The binder covered a patch on an antibiotic biosynthesis monooxygenase from Streptomyces where a helical stretch of the target lay beside a strand and its neighbouring loops. It was a helical minibinder of 83 residues, and it met this surface mainly through its second helix. Every structure and outcome described here was computed, and none was measured in an experiment.

Target sequence: MTGRHTGPIVLVARMKARPGKEQELWDALPALVSATRQEDGCLTYVPHEGLDDPGLLVMHEVWQSEEHLRAHSASAHLRAFAERVATLTVNGIEIERLAEIEL

Starting binder: SNAEDDRERRRLKELFNELVLEFADLIEKYANEEEKREYDRVIGDLQYHVALHADGEDGIEIISEAIERLREMIREVLRRARR

Structure prediction before any mutation:
């Protein structure tokens, strides 16, 4: 049963703004978040800032399925954001792919 | 094989990140604004693709392919800078 995951996909995506680029990174979020939340299968899409690490941006995402996540990864709004990430962050995006442990 | 695969994946992630930084420095120094925008788009796509898939089944191949694409891009920028 554990060999095939059919439930939602949880992502935690971490980005660290380059010094002095924090506001530019933050300013890119409203367009990304607004468009992403309109996508089929987007169950959660919430940006967070680091409480102890200025410039840390963490996106908590939940997608209904791998297929929905694949469509998101090809979207114009994500690609536009990723282009900004290339110039505004230290090491791009670091992603953990997770499944909820159902208790 | 898991230990070897994990070590290789980590090594490739580190190499990829180092090359991204090297390329960013090169395009800042040598590329015009229009070229920078195109290169930033390609790098953004590569970084996201690696981030999403690196720890999965084909991760080593995916990171390796991204590294080779980035090396070719670095060579191209350097080739044009010599002219």
């Amino acid at each position: 049963m554990t060999g095939r995951h059919t439930g939602p996909i949880v992502l935690v995506a971490r980005m660290k703004a380059r010094p002095g680029k924090e506001q530019e990174l933050w300013d890119a979020l409203p367009a990304l978040v607004s468009a992403t939340r309109q996508e089929d299968g987007c169950l959660t899409y919430v940006p967070h800032e680091g409480l102890d690490d200025p410039g840390l941006l963490v996106m908590h995402e939940v997608w209904q399925s791998e297929e929905h996540l694949r469509a998101h990864s090809a979207s114009a709004h994500l690609r536009a954001f990723a282009e900004r990430v290339a110039t505004l962050t230290v090491n791009g995006i670091e992603i953990e792919r997770l499944a909820e442990i159902e208790l | 094989s898991n230990a070897e695969d994990d070590r290789e994946r980590r090594r490739l992630k580190e190499l990829f990140n180092e090359l991204v930084l090297e390329f960013a420095d090169l395009i800042e120094k040598y590329a015009n604004e229009e070229e920078k925008r195109e290169y930033d788009r390609v790098i953004g796509d590569l970084q996201y693709h690696v981030a999403l898939h690196a720890d999965g089944e084909d991760g080593i191949e995916i990171i390796s392919e991204a590294i080779e694409r980035l090396r070719e891009m670095i060579r191209e920028v350097l080739r044009r800078a010599r002219r």

## Mutant 1: A51→R

The binder's A51, on helix 2, rested against the target's I93 and I95. As for A51→R, the binder ended up binding far worse in the prediction. It could not be placed reliably on the target, probably because a long, charged side chain did not fit where a methyl group had met two isoleucines. The starting design remained the running best.

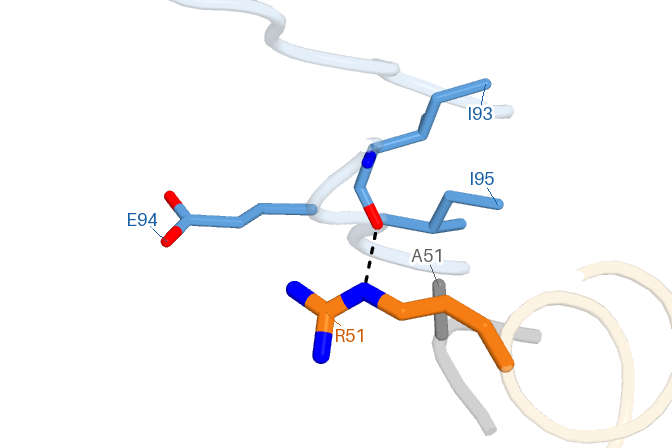
A51→R beside the target's I93, E94 and I95, with the old side chain in gray, the new one in orange and target residues in blue. Here and below, any dashes link polar atoms that lie close in one sampled model; the text follows the consensus of the predictions, so the two can differ.

## Mutant 2: Y48→T

Also on helix 2, Y48 lay against the target's S73, L78, I93 and I95. Following Y48→T, the modelled complex showed severely impaired binding. No dependable arrangement emerged, and Y48 stayed. Threonine was presumably too short to bridge the target's helix and strand as the aromatic ring had.

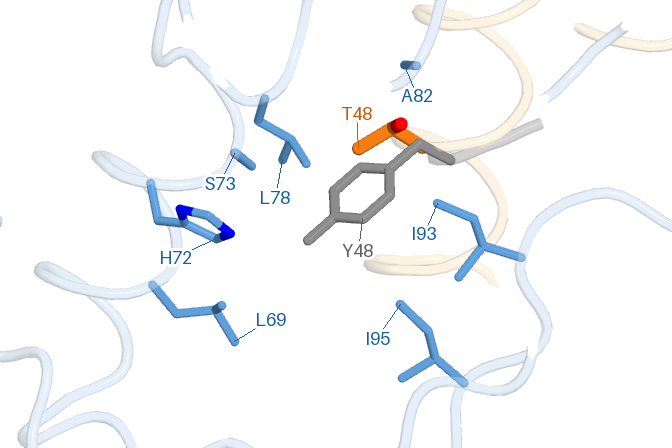
Y48→T among target residues including S73, L78, I93 and I95.

## Mutant 3: L21→Q

On helix 1, L21 only grazed the target's R18 and V90. Seemingly, the L21→Q variant's predicted affinity was higher than that of the running best. Q21 formed a hydrogen bond to R18, suggesting that a polar amide suited this charged neighbour better than leucine did. Elsewhere, the binder's D45 gained a salt bridge with the target's R79. The substitution was carried forward.

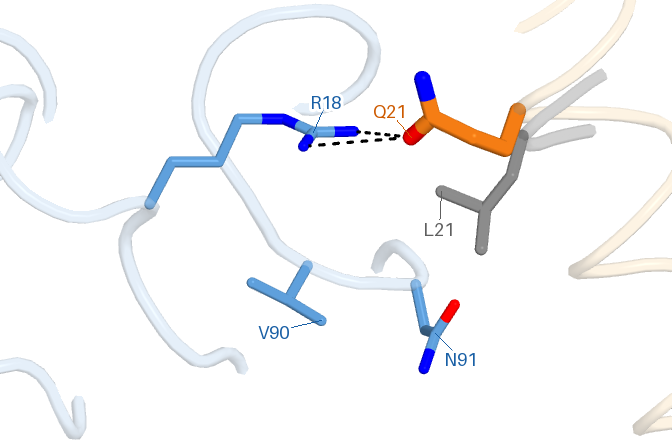
L21→Q with the target's R18, V90 and N91.

## Mutant 4: Q47→T

Q47, on helix 2, made light contact with the target's V85, A86, N91 and G92. As for Q47→T, the binder was predicted to bind much worse. Its position on the target became uncertain, and the substitution was dropped. Such faint contacts hardly explained so large a loss, though threonine's shorter reach may have mattered.

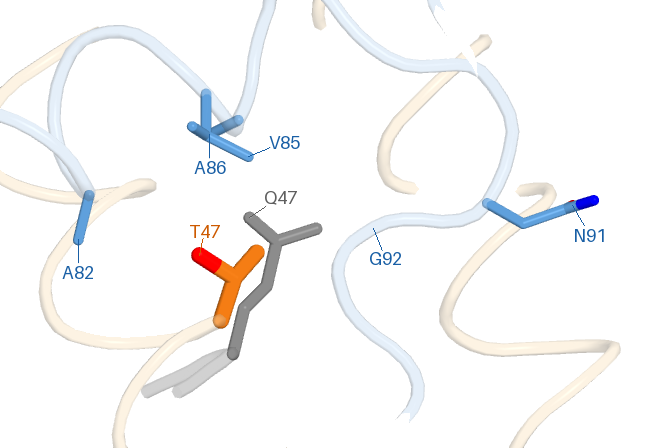
Q47→T near the target's V85, A86, N91 and G92.

## Mutant 5: A51→I

This substitution put a larger hydrophobic residue where the binder's A51 met the target's I93 and I95. Following A51→I, the complex showed greatly impaired binding in the calculation. There was no trustworthy structure to inspect, but the likely problem was space: even a side chain of matching chemistry needs room. A51 was retained.

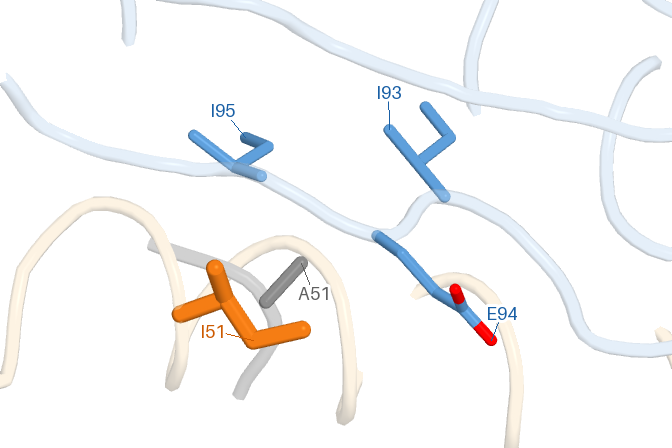
A51→I next to the target's I93, E94 and I95.

## Mutant 6: F23→L

F23, on helix 1, had no consistent contact with the target. The F23→L variant's computed affinity appeared higher than that of the running best. L23 made no lasting contact either, so the interface offered no explanation. Leucine may have fitted better among the binder's own helices. It joined Q21 in the running best.

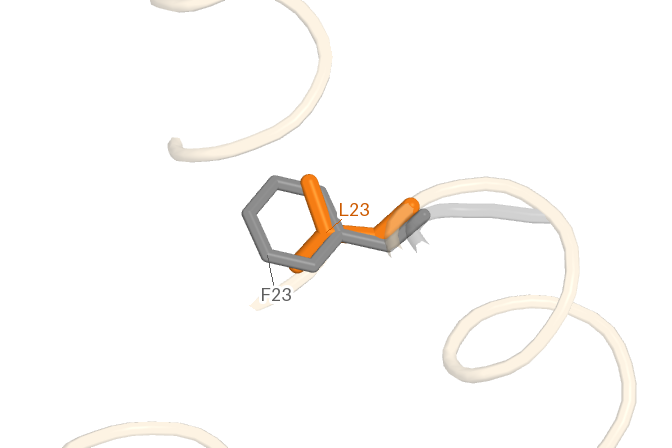
F23→L, with no target residue close enough to be drawn.

## Mutant 7: N17→E

N17, on helix 1, leaned on N91 in a target loop. As for N17→E, the binder ended up with far worse predicted binding. No reliable placement was found, and N17 stayed. Glutamate replaced a neutral amide with a negative charge, which this part of the target may have tolerated poorly.

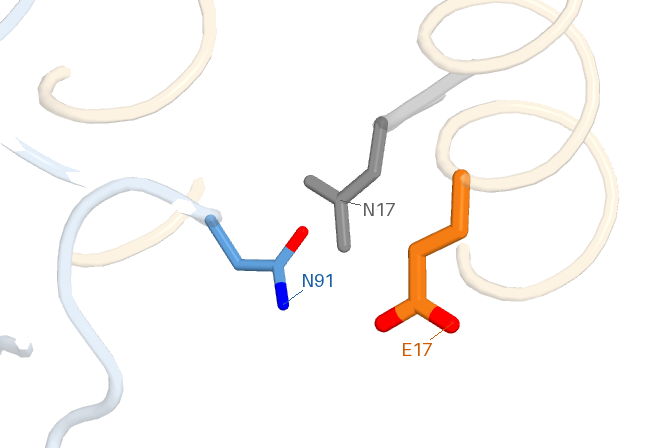
N17→E beside the target's N91.

## Mutant 8: Q47→S

Serine was next to replace the binder's Q47, which had brushed the target's V85, A86, N91 and G92. Following Q47→S, the modelled complex showed sharply impaired binding. S47 kept no steady hold on the target. Serine and threonine are both shorter than glutamine and less comfortable in a helix, so lost reach or helix stability could account for both results. Q47 was kept.

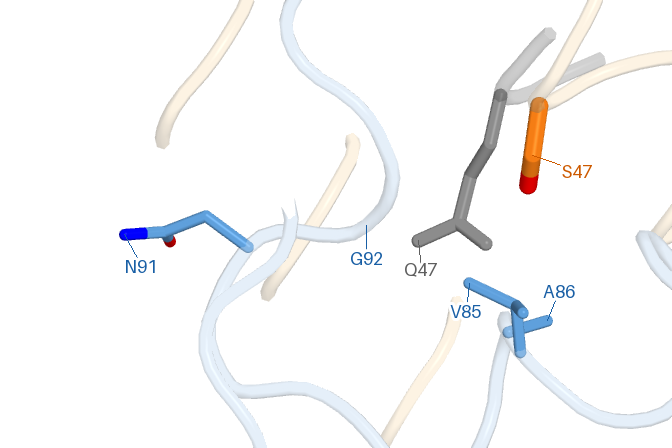
Q47→S with the target's V85, A86, N91 and G92.

## Mutant 9: A51→I

Isoleucine was tried again at the alanine facing the target's I93 and I95, now in a binder carrying L23. Seemingly, the A51→I variant's predicted affinity was far lower than that of the running best. Once more the binder found no convincing position, which suggested that the change on helix 1 had made no extra room here. The running best was unchanged.

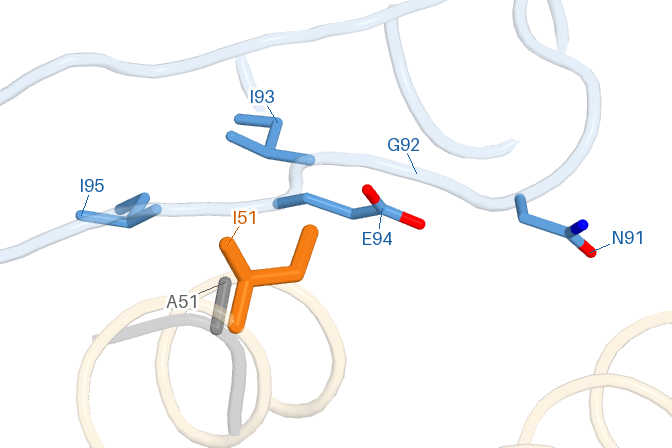
A51→I laid onto the earlier design's pose, with the target's N91 through I95.

## Mutant 10: A24→L

A24, on helix 1, made no regular contact with the target. As for A24→L, the binder ended up binding better in the prediction. L24 reached A86 on the target's helix. The added hydrophobic contact may have helped, although leucine could also have firmed up the binder's own packing. This mutant became the running best.

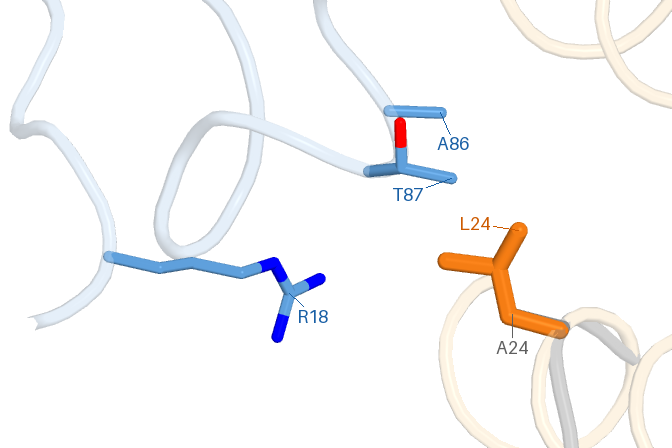
A24→L near the target's R18, A86 and T87.

## Mutant 11: R37→K

R37, on helix 2, just skimmed the target's E83. Following R37→K, the complex showed essentially unchanged computed binding. K37 made the same glancing contact, and either long, positive side chain seemed adequate at this edge of the interface. The running best kept R37.

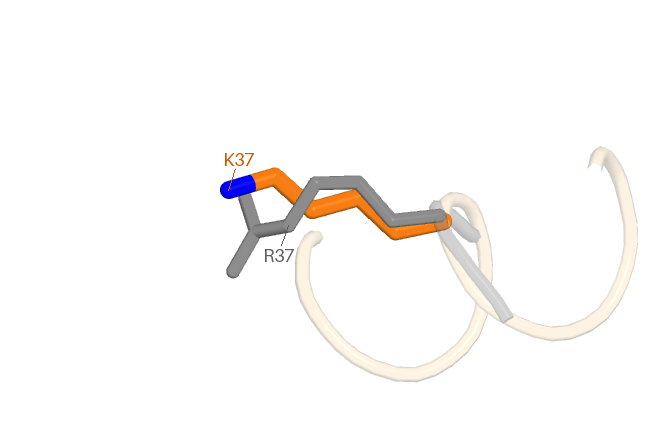
R37→K, with no target residue near enough to appear.

## Mutant 12: Q21→Y

The binder's Q21 had been hydrogen bonded to the target's R18. The Q21→Y variant's modelled affinity seemed lower than that of the running best. Y21 lay against R18 and V90 and formed a hydrogen bond to the V90 backbone, while the binder's L24 lost contact with the target's A86. The ring's new contacts apparently did not make up for the lost bond to R18, and its bulk may have shifted helix 1. Q21 stayed.

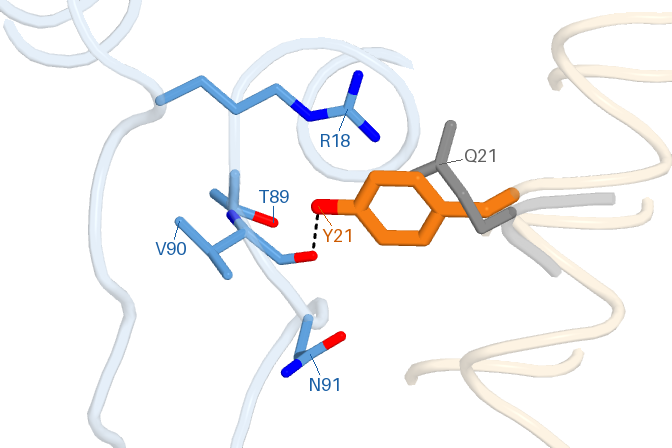
Q21→Y with the target's R18, T89, V90 and N91.

## Mutant 13: N17→H

Histidine took the place of the binder's N17, which sat against the target's N91. As for N17→H, the binder was expected to bind about as well as before. H17 preserved that contact, though the binder's L24 came away from the target's A86. Histidine is polar and mostly neutral, which supported the idea that charge had been glutamate's problem. The substitution was not adopted.

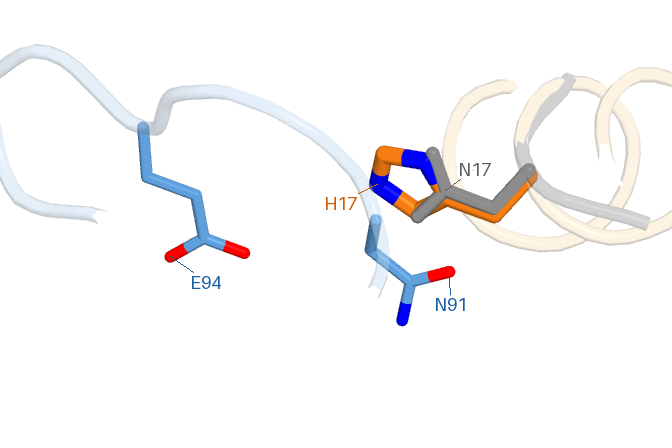
N17→H beside the target's N91 and E94.

## Mutant 14: D40→I

D40, on helix 2, was in marginal contact with the target's E83 and T87. Following D40→I, the predicted complex showed improved binding. I40 settled against both residues, even as the binder's L24 and L52 lost their respective contacts with the target's A86 and L11. Isoleucine probably helped by removing a negative charge near E83 and covering the nonpolar parts of both target side chains. It was carried forward.

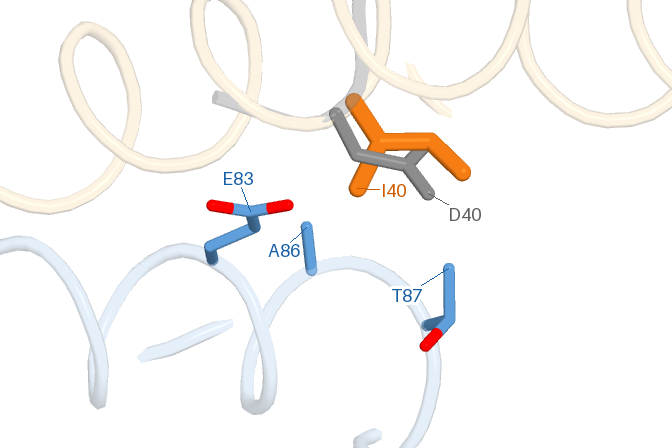
D40→I with the target's E83, A86 and T87.

## Mutant 15: D55→E

D55, in the loop after helix 2, lightly touched the target's I95. Seemingly, the D55→E variant's computed affinity was about the same as that of the running best. E55 had no persistent target contact, and a new salt bridge between the binder's K13 and the target's E94 brought no clear benefit. Either acid probably faced mostly solvent. D55 remained.

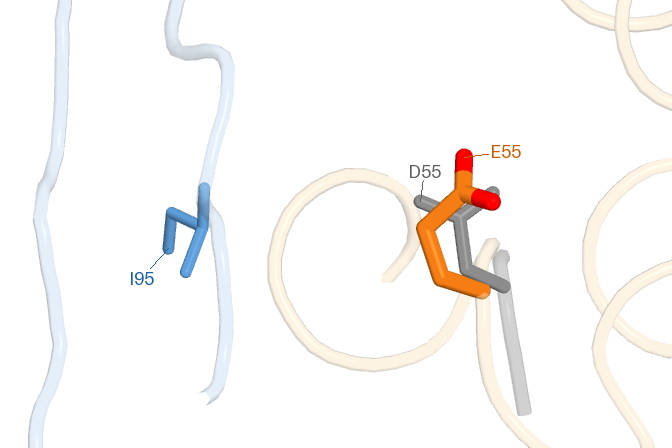
D55→E near the target's I95.

## Mutant 16: I43→M

I43, on helix 2, pressed against the target's A86. As for I43→M, the binder ended up with worse modelled binding. M43 did not maintain contact with the target. Both residues are hydrophobic, but compact, branched isoleucine probably presented a firmer surface to the small alanine than flexible methionine could. I43 was retained.

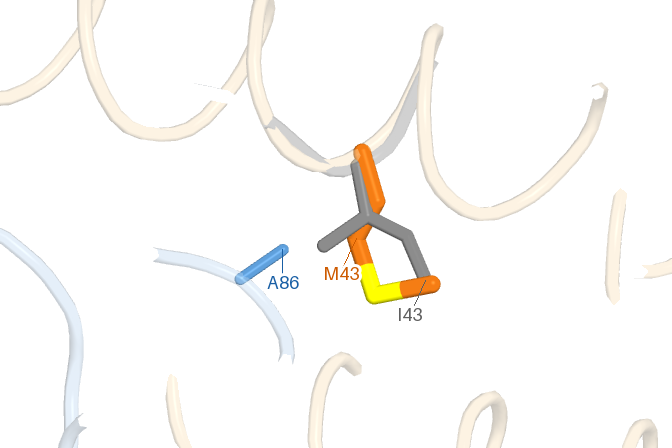
I43→M beside the target's A86.

## Mutant 17: Y48→A

In the running best, Y48 nestled against the target's S73, L78 and I95. Following Y48→A, the complex showed heavily impaired binding in the prediction. A48 merely grazed the target's A82. The binder's L52 picked up a contact with the target's S73, while I40 lost its contact with the target's E83. As with threonine, removing the ring likely left a gap that a small side chain could not fill. Y48 stayed.

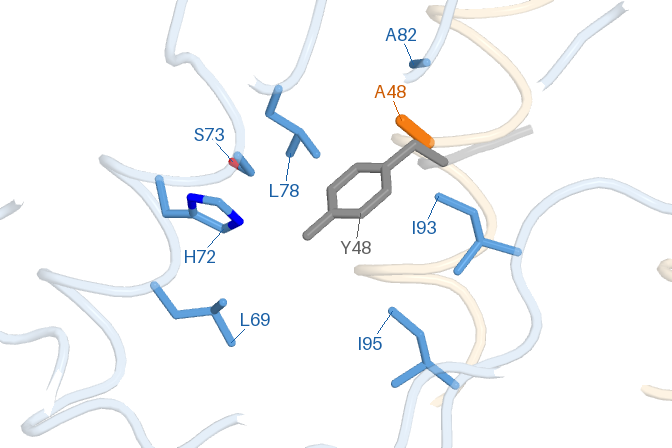
Y48→A among target residues including S73, L78, A82 and I95.

## Mutant 18: D55→A

This substitution removed the charge from the binder's D55, the loop residue that brushed the target's I95. The D55→A variant's predicted affinity appeared to match that of the running best. A55 formed no stable contact with the target. Together with the glutamate result, this suggested that neither length nor charge mattered much here. The substitution was left out.

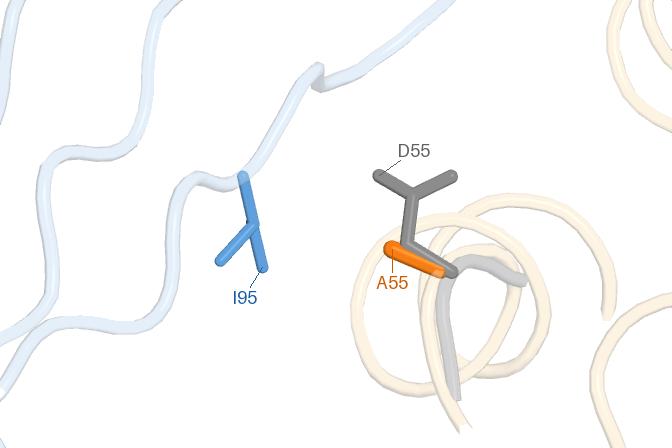
D55→A with the target's I95.

## Mutant 19: A51→Y

Tyrosine replaced the binder's A51, which was tucked against the target's I93 and I95. As for A51→Y, the binder ended up binding far worse by the calculation, and no credible bound arrangement was obtained. Charged, aliphatic and aromatic replacements had all fared alike, pointing to size as the shared problem. A51 was kept.

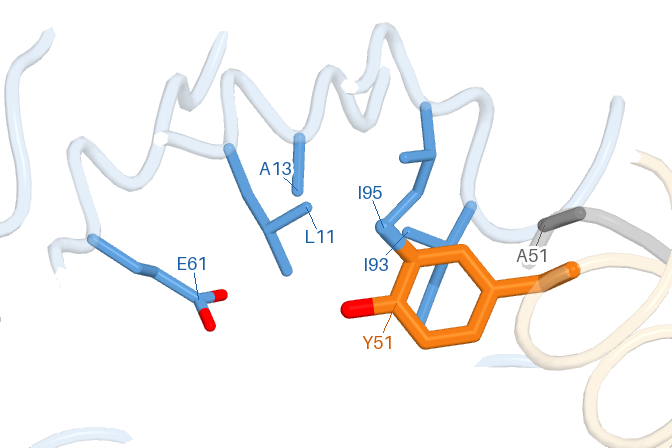
A51→Y with the target's L11, A13, E61, I93 and I95.

## What this target wants from a binder

The best design overall was mutant 14, which combined L21→Q, F23→L, A24→L and D40→I. It was predicted to bind far better than the starting design, and its interface was modelled with confidence.

Final binder: SNAEDDRERRRLKELFNELVQELLDLIEKYANEEEKREYIRVIGDLQYHVALHADGEDGIEIISEAIERLREMIREVLRRARR

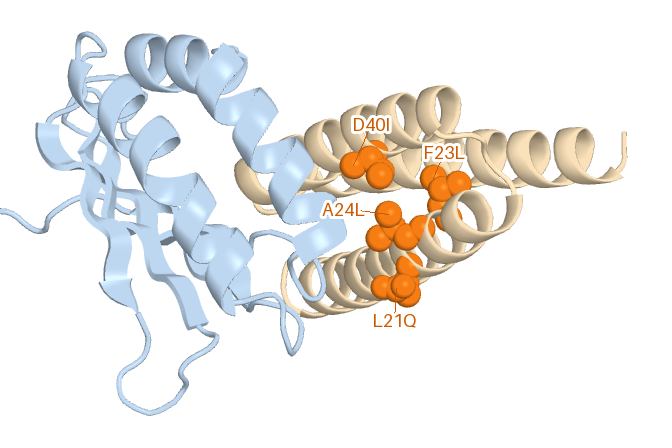
The whole final complex, with the target in pale blue, the binder in pale orange and the side chains that differ from the start as orange spheres.

The predictions favored a large residue and a small one at the centre of helix 2. The binder's Y48 spanned the target's S73, L78 and I95, while A51 fitted closely against I93 and I95, with the binder's L52 also resting on I95. Along the target's helix, they favored branched hydrophobic side chains: I40 against E83 and T87, and I43 against A86. Glutamine was strongly preferred to threonine or serine at binder position 47, despite its light contacts.

Around that centre, the predictions favored polar partners: glutamine at binder position 21 for the target's R18, and asparagine or histidine at 17 for the target's N91. The binder's D45 paired with the target's R79, and its R41 lay against E83, close to the like charge of R79, but neither position was varied. Leucine was preferred at binder positions 23 and 24, although neither held a steady target contact in the final complex. Positions 37 and 55 were indifferent to the substitutions tried.

The changes to avoid, by these predictions, were above all enlarging A51, shrinking Y48, shortening Q47 and placing an acid at 17. Methionine at 43 and tyrosine at 21 carried smaller but clear costs.